Scientist: The target is a tail assembly chaperone, or possibly one domain of it, and the site is a surface formed by its helices. The binder is a nanobody, numbered sequentially along its chain.

Target sequence: MANPIKGEIAFDADGTPYKLVFDFNAIVAIEEEFDIKMEDLGEVMGAKASSFRKVFQIGLQRFHDDVTEEEAGDIITAVGTAEASQLITRAFQASFPATEAGNTNARPQKAKGRRTG

Starting nanobody: QVQLVETGGGLVQTGGSLRLSCKASGRTFYLYTMGWFRQAPGKERDFVAKIDPFGISTTYADSVKGRFTISRDNASNMVYLLMNNLKPEDTAVYYCAATRSPSRSLFRESDYEYWGQGTQVTVSS

Predicted complex (target, then binder):
Amino acid sequence: MANPIKGEIAFDADGTPYKLVFDFNAIVAIEEEFDIKMEDLGEVMGAKASSFRKVFQIGLQRFHDDVTEEEAGDIITAVGTAEASQLITRAFQASFPATEAGNTNARPQKAKGRRTG
Amino acid sequence: QVQLVETGGGLVQTGGSLRLSCKASGRTFYLYTMGWFRQAPGKERDFVAKIDPFGISTTYADSVKGRFTISRDNASNMVYLLMNNLKPEDTAVYYCAATRSPSRSLFRESDYEYWGQGTQVTVSS
Repeated sequence: MANPIKGEIAFDADGTPYKLVFDFNAIVAIEEEFDIKMEDLGEVMGAKASSFRKVFQIGLQRFHDDVTEEEAGDIITAVGTAEASQLITRAFQASFPATEAGNTNARPQKAKGRRTG
Repeated sequence: QVQLVETGGGLVQTGGSLRLSCKASGRTFYLYTMGWFRQAPGKERDFVAKIDPFGISTTYADSVKGRFTISRDNASNMVYLLMNNLKPEDTAVYYCAATRSPSRSLFRESDYEYWGQGTQVTVSS
């Protein structure tokens, strides 16, 4: 049974129960694997299926430490990629609920090449 | 190919709230950064908010920060914009936009590949 207060997300794949969580060790593993800041992770996962699969595997490590990358891929196939992506989204939101990551750099550049006096 | 359809626009008084929805077609919605833009009469299409493919990072224009919230549901191919404490200057056509571009900026109309037809939001005093 998942504990949402601890950021755990429970789901089933082909009748097997799983828990997904991005605890501190998962965050370290992600940063070491991809050499990126966490604020860039969503775009990295969107760019490459291998990155998506690896992050999913890392999120399973706390409770399912023997799941390989290929098995994580099979789990994603079983639940569907849209559902798997939503599971990751929910697990990150549960772990970092107040984040507006990078909002201090939210000065949108307006499309302008001209000034008029 | 992604098709985007916005709903939820309307007429609201100053201080009111609206929730815009954007339904995306296609099997790869989770690969896209999604954004909201708005265009007031006689003005350019301006950035409002964006959310990365997995909702890990969200970014807002300064003029809406603290009042608007972008969110997404990848299982249902939906993007939302909750707009609270609306002001007359928020009056505009609001557009949902999508891109797979690796650009880190993504604040300009030219950074986005797919667009909805827009939904009108009118805030009266």

How do they meet?

Colleague: All structures and binding effects here are computed predictions, not experimental findings. The nanobody's CDR2 loop lies across the site, with Tyr30 and Leu31 of CDR1 and framework residues Asn74 and Ala75 also touching. Each round is compared with the parent, the best design so far.

Scientist: Round one is Pro53→Asp + Gly55→Arg, in CDR2. What happens?

Colleague: Predicted affinity decreases sharply, and no reliable pose emerges. Pro53 rests on target Gly42, Glu43 and Gly46, so aspartate may bring like charges together. Gly55 only grazes target Thr89 and Gln93, but arginine could strain the loop. The parent stays.

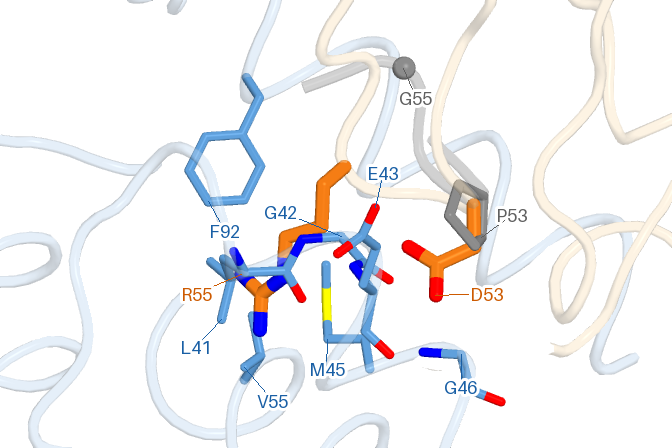
Pro53→Asp + Gly55→Arg overlaid on the parent's pose near target Gly42, Glu43 and Gly46, with old side chains gray, new ones orange and target residues blue. Each close-up shows one of several predicted models, with close polar atoms joined by dashes; some don't hold up in repeat predictions, and the text doesn't count them.

Scientist: What about Ser57→Ala + Pro102→Gly?

Colleague: It outperforms in silico, and both swaps carry forward. Ala57 in CDR2 lies against target Glu39 as serine did, while position 102 in CDR3 has no lasting contact either way. The pose shifts, and the binder's Asn74 adds packing on target Ser85. Glycine may free CDR3 to settle, but neither swap is isolated.

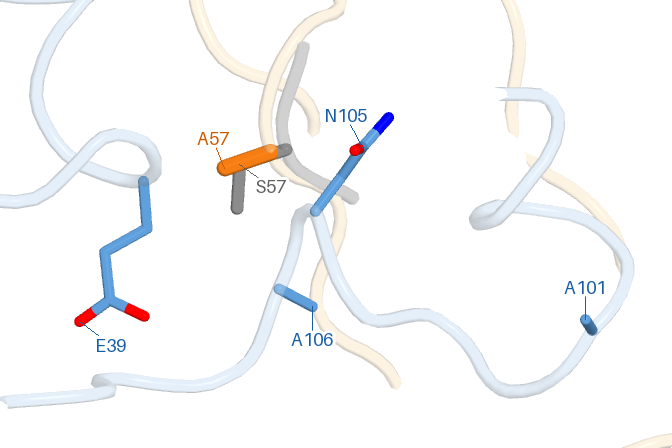
Ser57→Ala beside target Glu39.

Scientist: And Thr33→Tyr + Ala57→Asn + Thr58→Gln + Arg104→Val?

Colleague: That is predicted to bind far worse, with no dependable pose, so it is dropped. The parent's Thr33, in CDR1, hydrogen-bonds to target Glu43, and a bulky tyrosine might not fit there. Asparagine also enlarges the side chain facing target Glu39. Binder positions 58 and 104 had no stable contacts to lose.

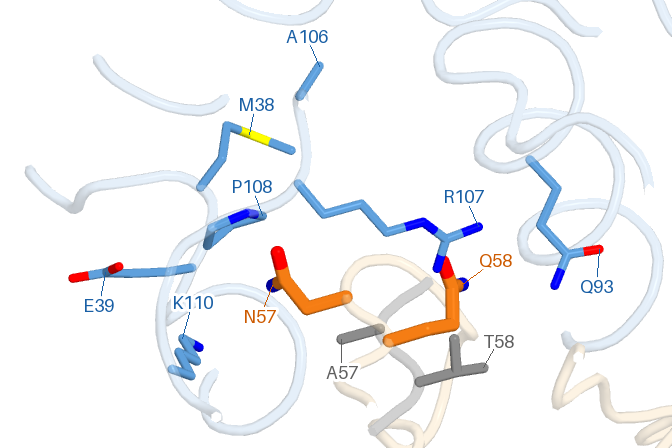
Ala57→Asn + Thr58→Gln, with target Met38, Glu39 and Gln93.

Scientist: Next is Phe54→Met + Gly55→Phe.

Colleague: The pair is expected to reduce affinity greatly, leaving the pose uncertain and the parent in place. Phe54 nestles among target Gly42, Met45, Phe52, Ser85 and Ile88, and its backbone hydrogen-bonds to Thr89. Flexible methionine may fill that hollow less well than a flat ring, and replacing Gly55 could distort the loop.

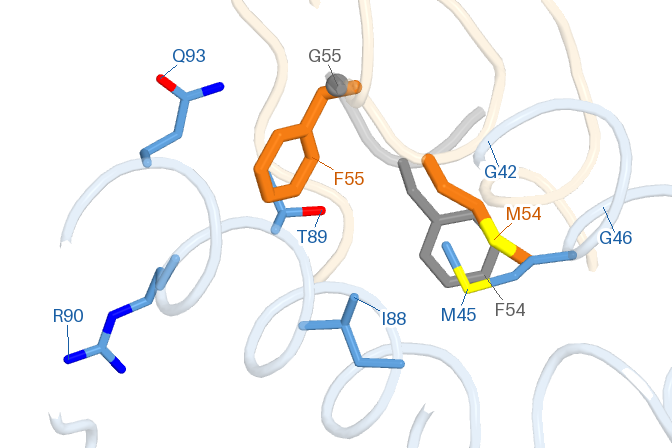
Phe54→Met + Gly55→Phe overlaid on the parent's pose, with target Met45, Ile88 and Thr89.

Scientist: How does Leu31→Ser + Thr59→Phe fare?

Colleague: Predicted affinity increases substantially, making this the new parent. Ser31 only brushes target Gly46, as leucine did, and CDR2 position 59 makes no persistent contact with either side chain. The gain appears in CDR3, where Ser101 now packs on target Gly46 and hydrogen-bonds to the backbone of Gly46 and Ala47. The smaller residue at 31 may make room, though the swaps came together.

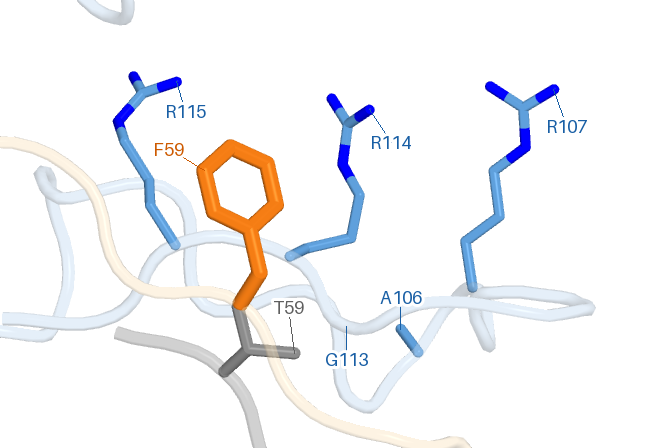
Thr59→Phe, with target Arg107, Arg114 and Arg115.

Scientist: Then Asp52→Glu + Phe59→Arg + Ser101→Glu + Gly102→Pro?

Colleague: It underperforms badly in silico, yields no trustworthy pose and is discarded. The binder's Asp52 lies against target Gly42 and Glu43, Ser101 touches Glu43 alongside its hydrogen bonds, and Gly102 bonds to Glu43 through its backbone. The glutamates may crowd and repel that acidic residue, and proline has no backbone NH to donate. Phe59 had no firm contact.

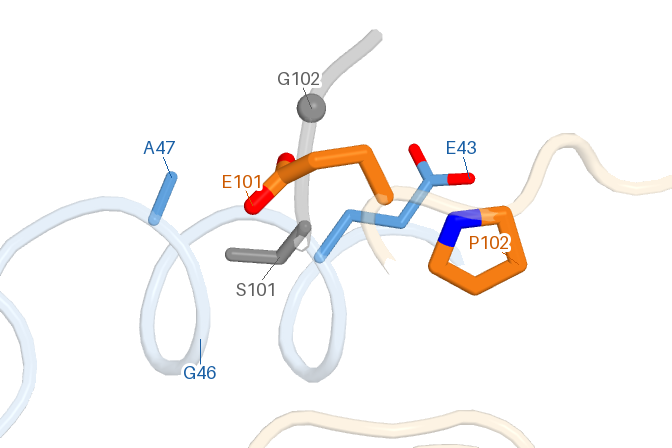
Ser101→Glu + Gly102→Pro, with target Glu43, Gly46 and Ala47.

Scientist: What of Arg27→Leu + Phe59→Asn + Leu106→Val + Arg108→Tyr?

Colleague: This is predicted to bind better, and all four swaps are kept. None of the new residues, spread over the three CDRs, holds a steady contact, and of the old ones only Leu106 grazed target Glu43. The pose moves, and the binder's Ser31 gains a hydrogen bond to the backbone of target Gly46. The contacts don't reveal which swap is responsible.

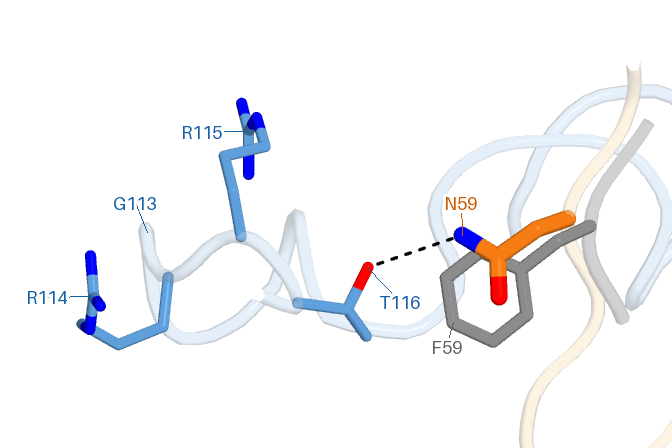
Phe59→Asn, with target Gly113, Arg114, Arg115 and Thr116.

Scientist: Now Pro53→Met + Ile56→Val.

Colleague: Predicted affinity decreases steeply, with no convincing pose, so the parent stands. Methionine replaces the compact ring lying over target Gly42 and Gly46 with a long, mobile chain. Valine shortens the CDR2 side chain that reaches target Leu41 and Phe92. Either could loosen the fit.

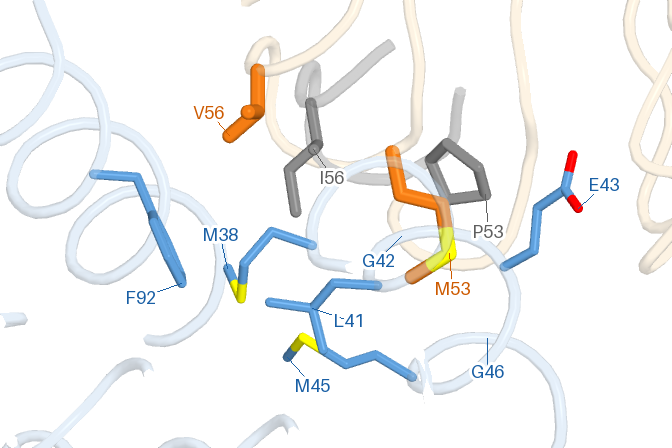
Pro53→Met + Ile56→Val, with target Leu41, Gly42, Gly46 and Phe92.

Scientist: What does Phe54→Gln + Thr58→Ile do?

Colleague: It is expected to reduce affinity markedly and is set aside. Gln54 keeps target Gly42, Met45 and the Thr89 bond, and hydrogen-bonds to Ser85, but loses Phe52 and Ile88. Ile58 gains a backbone bond to target Ala101, while binder Asp52, Pro53 and Ser101 each lose a contact. The new polar bonds apparently cannot repay the lost nonpolar packing.

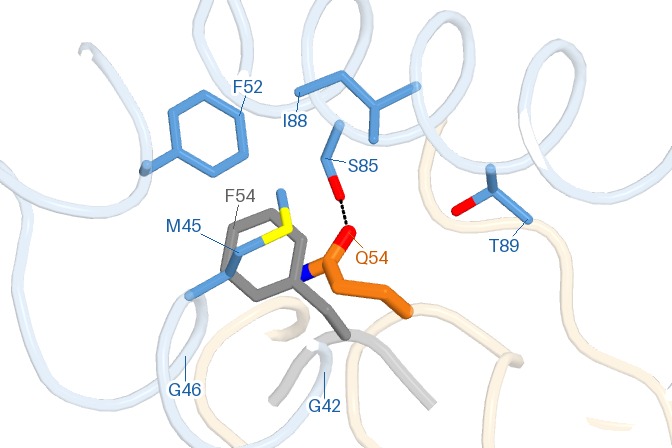
Phe54→Gln, with target Met45, Phe52, Ser85 and Ile88.

Scientist: And Ile56→Thr + Thr58→Gly?

Colleague: That is predicted to bind much worse, so neither is kept. In a shifted pose, Thr56 still touches target Phe92 and hydrogen-bonds to the Gly42 backbone, but gives up Leu41. Gly58 merely skims target Ala101, Asn103 and Thr104. A short polar residue probably suits the Leu41 and Phe92 patch poorly, though glycine could also loosen CDR2.

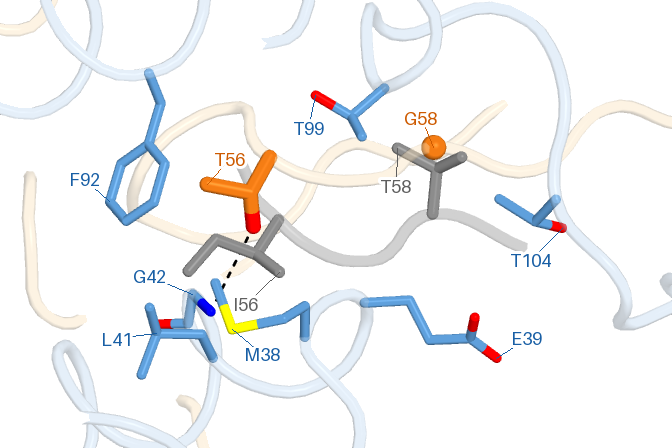
Ile56→Thr + Thr58→Gly, with target Leu41, Gly42, Phe92 and Thr104.

Scientist: How about Thr33→Lys + Phe54→Tyr?

Colleague: It underperforms by a wide margin in silico, and the parent remains. Lys33 trades threonine's hydrogen bond for a salt bridge with target Glu43, Tyr54 keeps phenylalanine's contacts, and binder Tyr30 gains a bond to target Thr81. But the pose shifts, separating binder Asp52 from Glu43 and breaking Ser101's bond to target Ala47. The larger side chains may displace their neighbours.

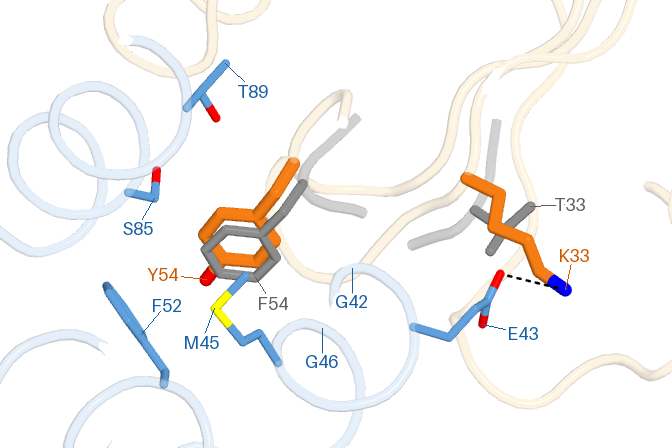
Thr33→Lys + Phe54→Tyr, with target Glu43, Met45, Phe52 and Ser85.

Scientist: Take Ser31→Thr + Asp52→Thr + Gly55→Arg + Ser101→Gln.

Colleague: Predicted affinity decreases heavily, no credible pose forms, and the set is dropped. It alters both serines that bond to the target backbone at Gly46 and Ala47, plus the aspartate against target Gly42 and Glu43. Gly55 has no regular contact in this parent, so any cost there might come from loop shape or added bulk.

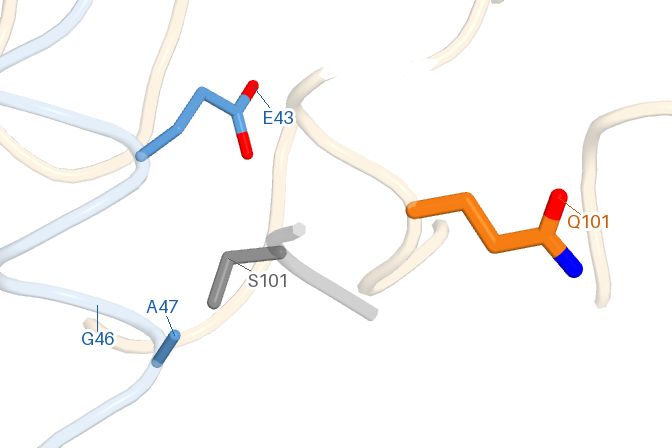
Ser101→Gln overlaid on the parent's pose, with target Glu43, Gly46 and Ala47.

Scientist: What about just Ser31→Thr + Ser101→Gln?

Colleague: Predicted affinity is about unchanged, and the parent is retained. Thr31 packs on target Gly46 instead of bonding to it, and Gln101 has no lasting contact. The pose shifts, and binder Thr33, Asp52 and Gly102 lose contacts with target Glu43. The contacts don't explain why this costs so little. It does implicate Asp52→Thr, Gly55→Arg or both in the previous round's drop.

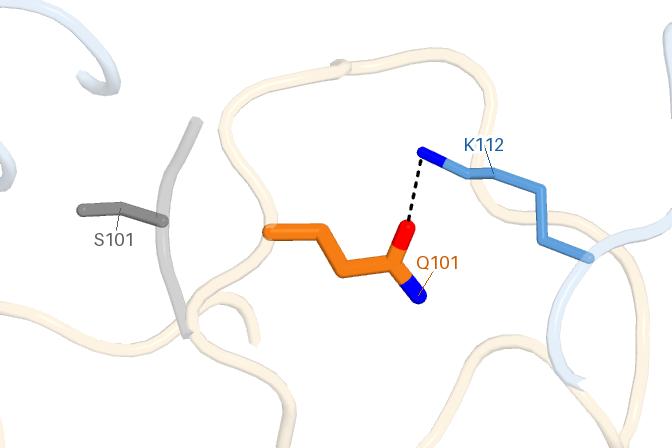
Ser101→Gln with the parent overlaid on the new pose, showing target Lys112.

Scientist: And Pro53→Leu + Thr58→Ser?

Colleague: The pair is expected to reduce affinity severely and goes no further. Leu53 only skims target Gly42 and Gly46, where proline sat snugly, and Ser58 just brushes target Asn105. The nanobody repositions, gaining contacts through Tyr30, Tyr60 and Lys65, but Tyr30 leaves target Phe52, and Ser31 and Thr33 lose their hydrogen bonds. Proline's compact rigidity plausibly seats the loop.

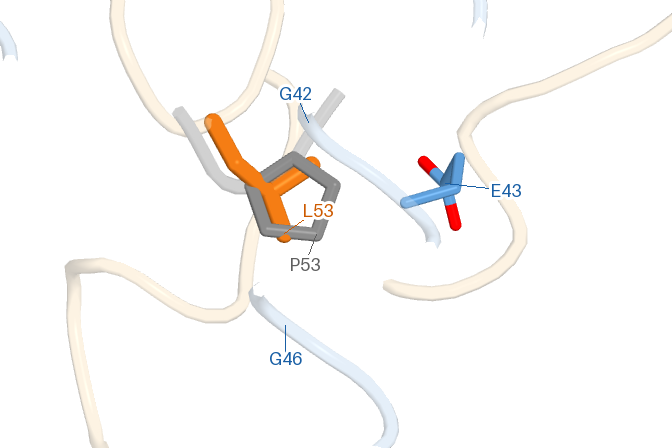
Pro53→Leu, with target Gly42, Glu43 and Gly46.

Scientist: What happens with Ser31→Thr + Phe54→Tyr?

Colleague: It is predicted to bind worse, so the parent holds. The pose shifts, Thr31 again trades its bond to target Gly46 for packing, and Tyr54 keeps the ring's contacts. Since Thr31 was tolerated alongside Gln101, suspicion falls on tyrosine's hydroxyl in a largely nonpolar hollow. The bigger loss when Tyr54 came with Lys33 suggests that lysine carried its own cost.

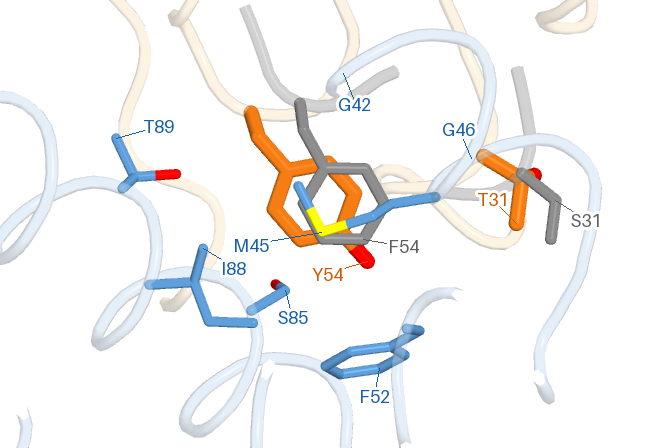
Ser31→Thr + Phe54→Tyr, with target Met45, Gly46, Phe52 and Ile88.

Scientist: And Ser31→Asn + Thr33→Ala + Asp52→Ser + Ile56→Val?

Colleague: It underperforms greatly in silico and is not kept. Asn31 preserves the bond to target Gly46, but Ala33 and Ser52 only graze target Glu43, and Val56 touches Gly42 and Phe92 while missing Leu41. In the shifted pose, binder Lys50 forms a salt bridge with Glu43, yet Pro53, Phe54 and Gly102 each lose a contact. Shrinking several side chains together probably loosens the fit.

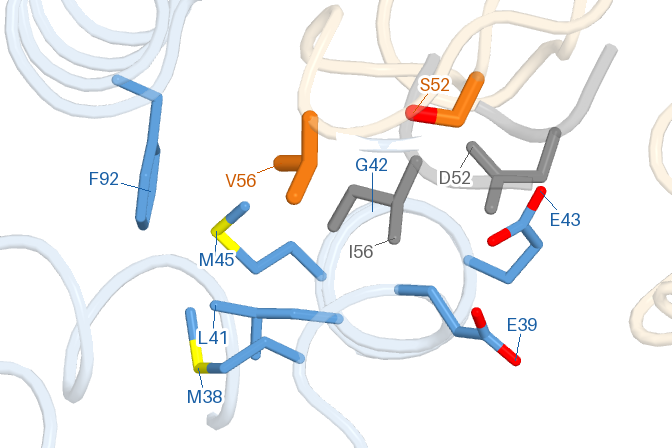
Asp52→Ser + Ile56→Val, with target Leu41, Gly42, Glu43 and Phe92.

Scientist: Which design comes out best?

Colleague: The parent from round seven, carrying Arg27→Leu + Leu31→Ser + Ser57→Ala + Thr59→Asn + Pro102→Gly + Leu106→Val + Arg108→Tyr. It is predicted to bind far better than the start, with a confidently modelled interface.

Final nanobody: QVQLVETGGGLVQTGGSLRLSCKASGLTFYSYTMGWFRQAPGKERDFVAKIDPFGIATNYADSVKGRFTISRDNASNMVYLLMNNLKPEDTAVYYCAATRSGSRSVFYESDYEYWGQGTQVTVSS

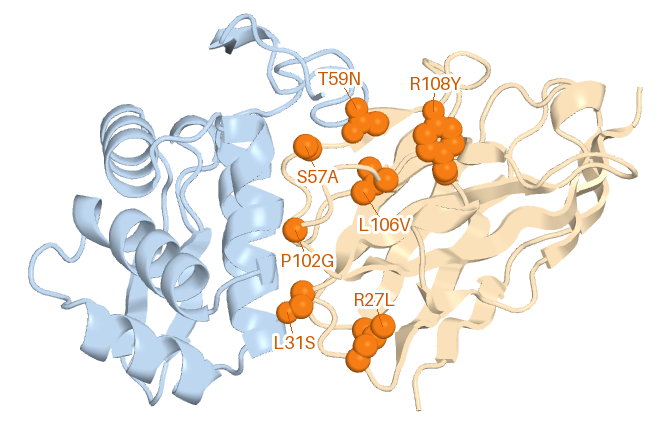
The final complex, with the target pale blue, the binder pale orange and side chains that differ from the start as orange spheres.

Scientist: So what does this target want from a binder?

Colleague: The predictions favor a close-fitting CDR2: compact Pro53 over target Gly42 and Gly46, a plain aromatic Phe54 against target Met45, Phe52 and Ile88, and hydrophobic Ile56 reaching target Leu41 and Phe92. Gly55 appears best left alone. Beside that core, binder Tyr30 covers target Phe52, Thr81 and Ser85, while Asn74 and Ala75 meet target Gln86.

At the rim they favor small residues: binder Thr33, Asp52 and Gly102 at target Glu43, and Ser31 and Ser101 bonding to the target backbone, though those serines can be replaced together at little predicted cost.

With swaps always grouped, single-position lessons are inferences. Still, the predictions argue against bulk at binder positions 33, 53 and 55, polar groups at 54, shorter side chains at 56 and added negative charge near target Glu43. They also disfavor gaining a hydrogen bond or salt bridge at the expense of the core's packing.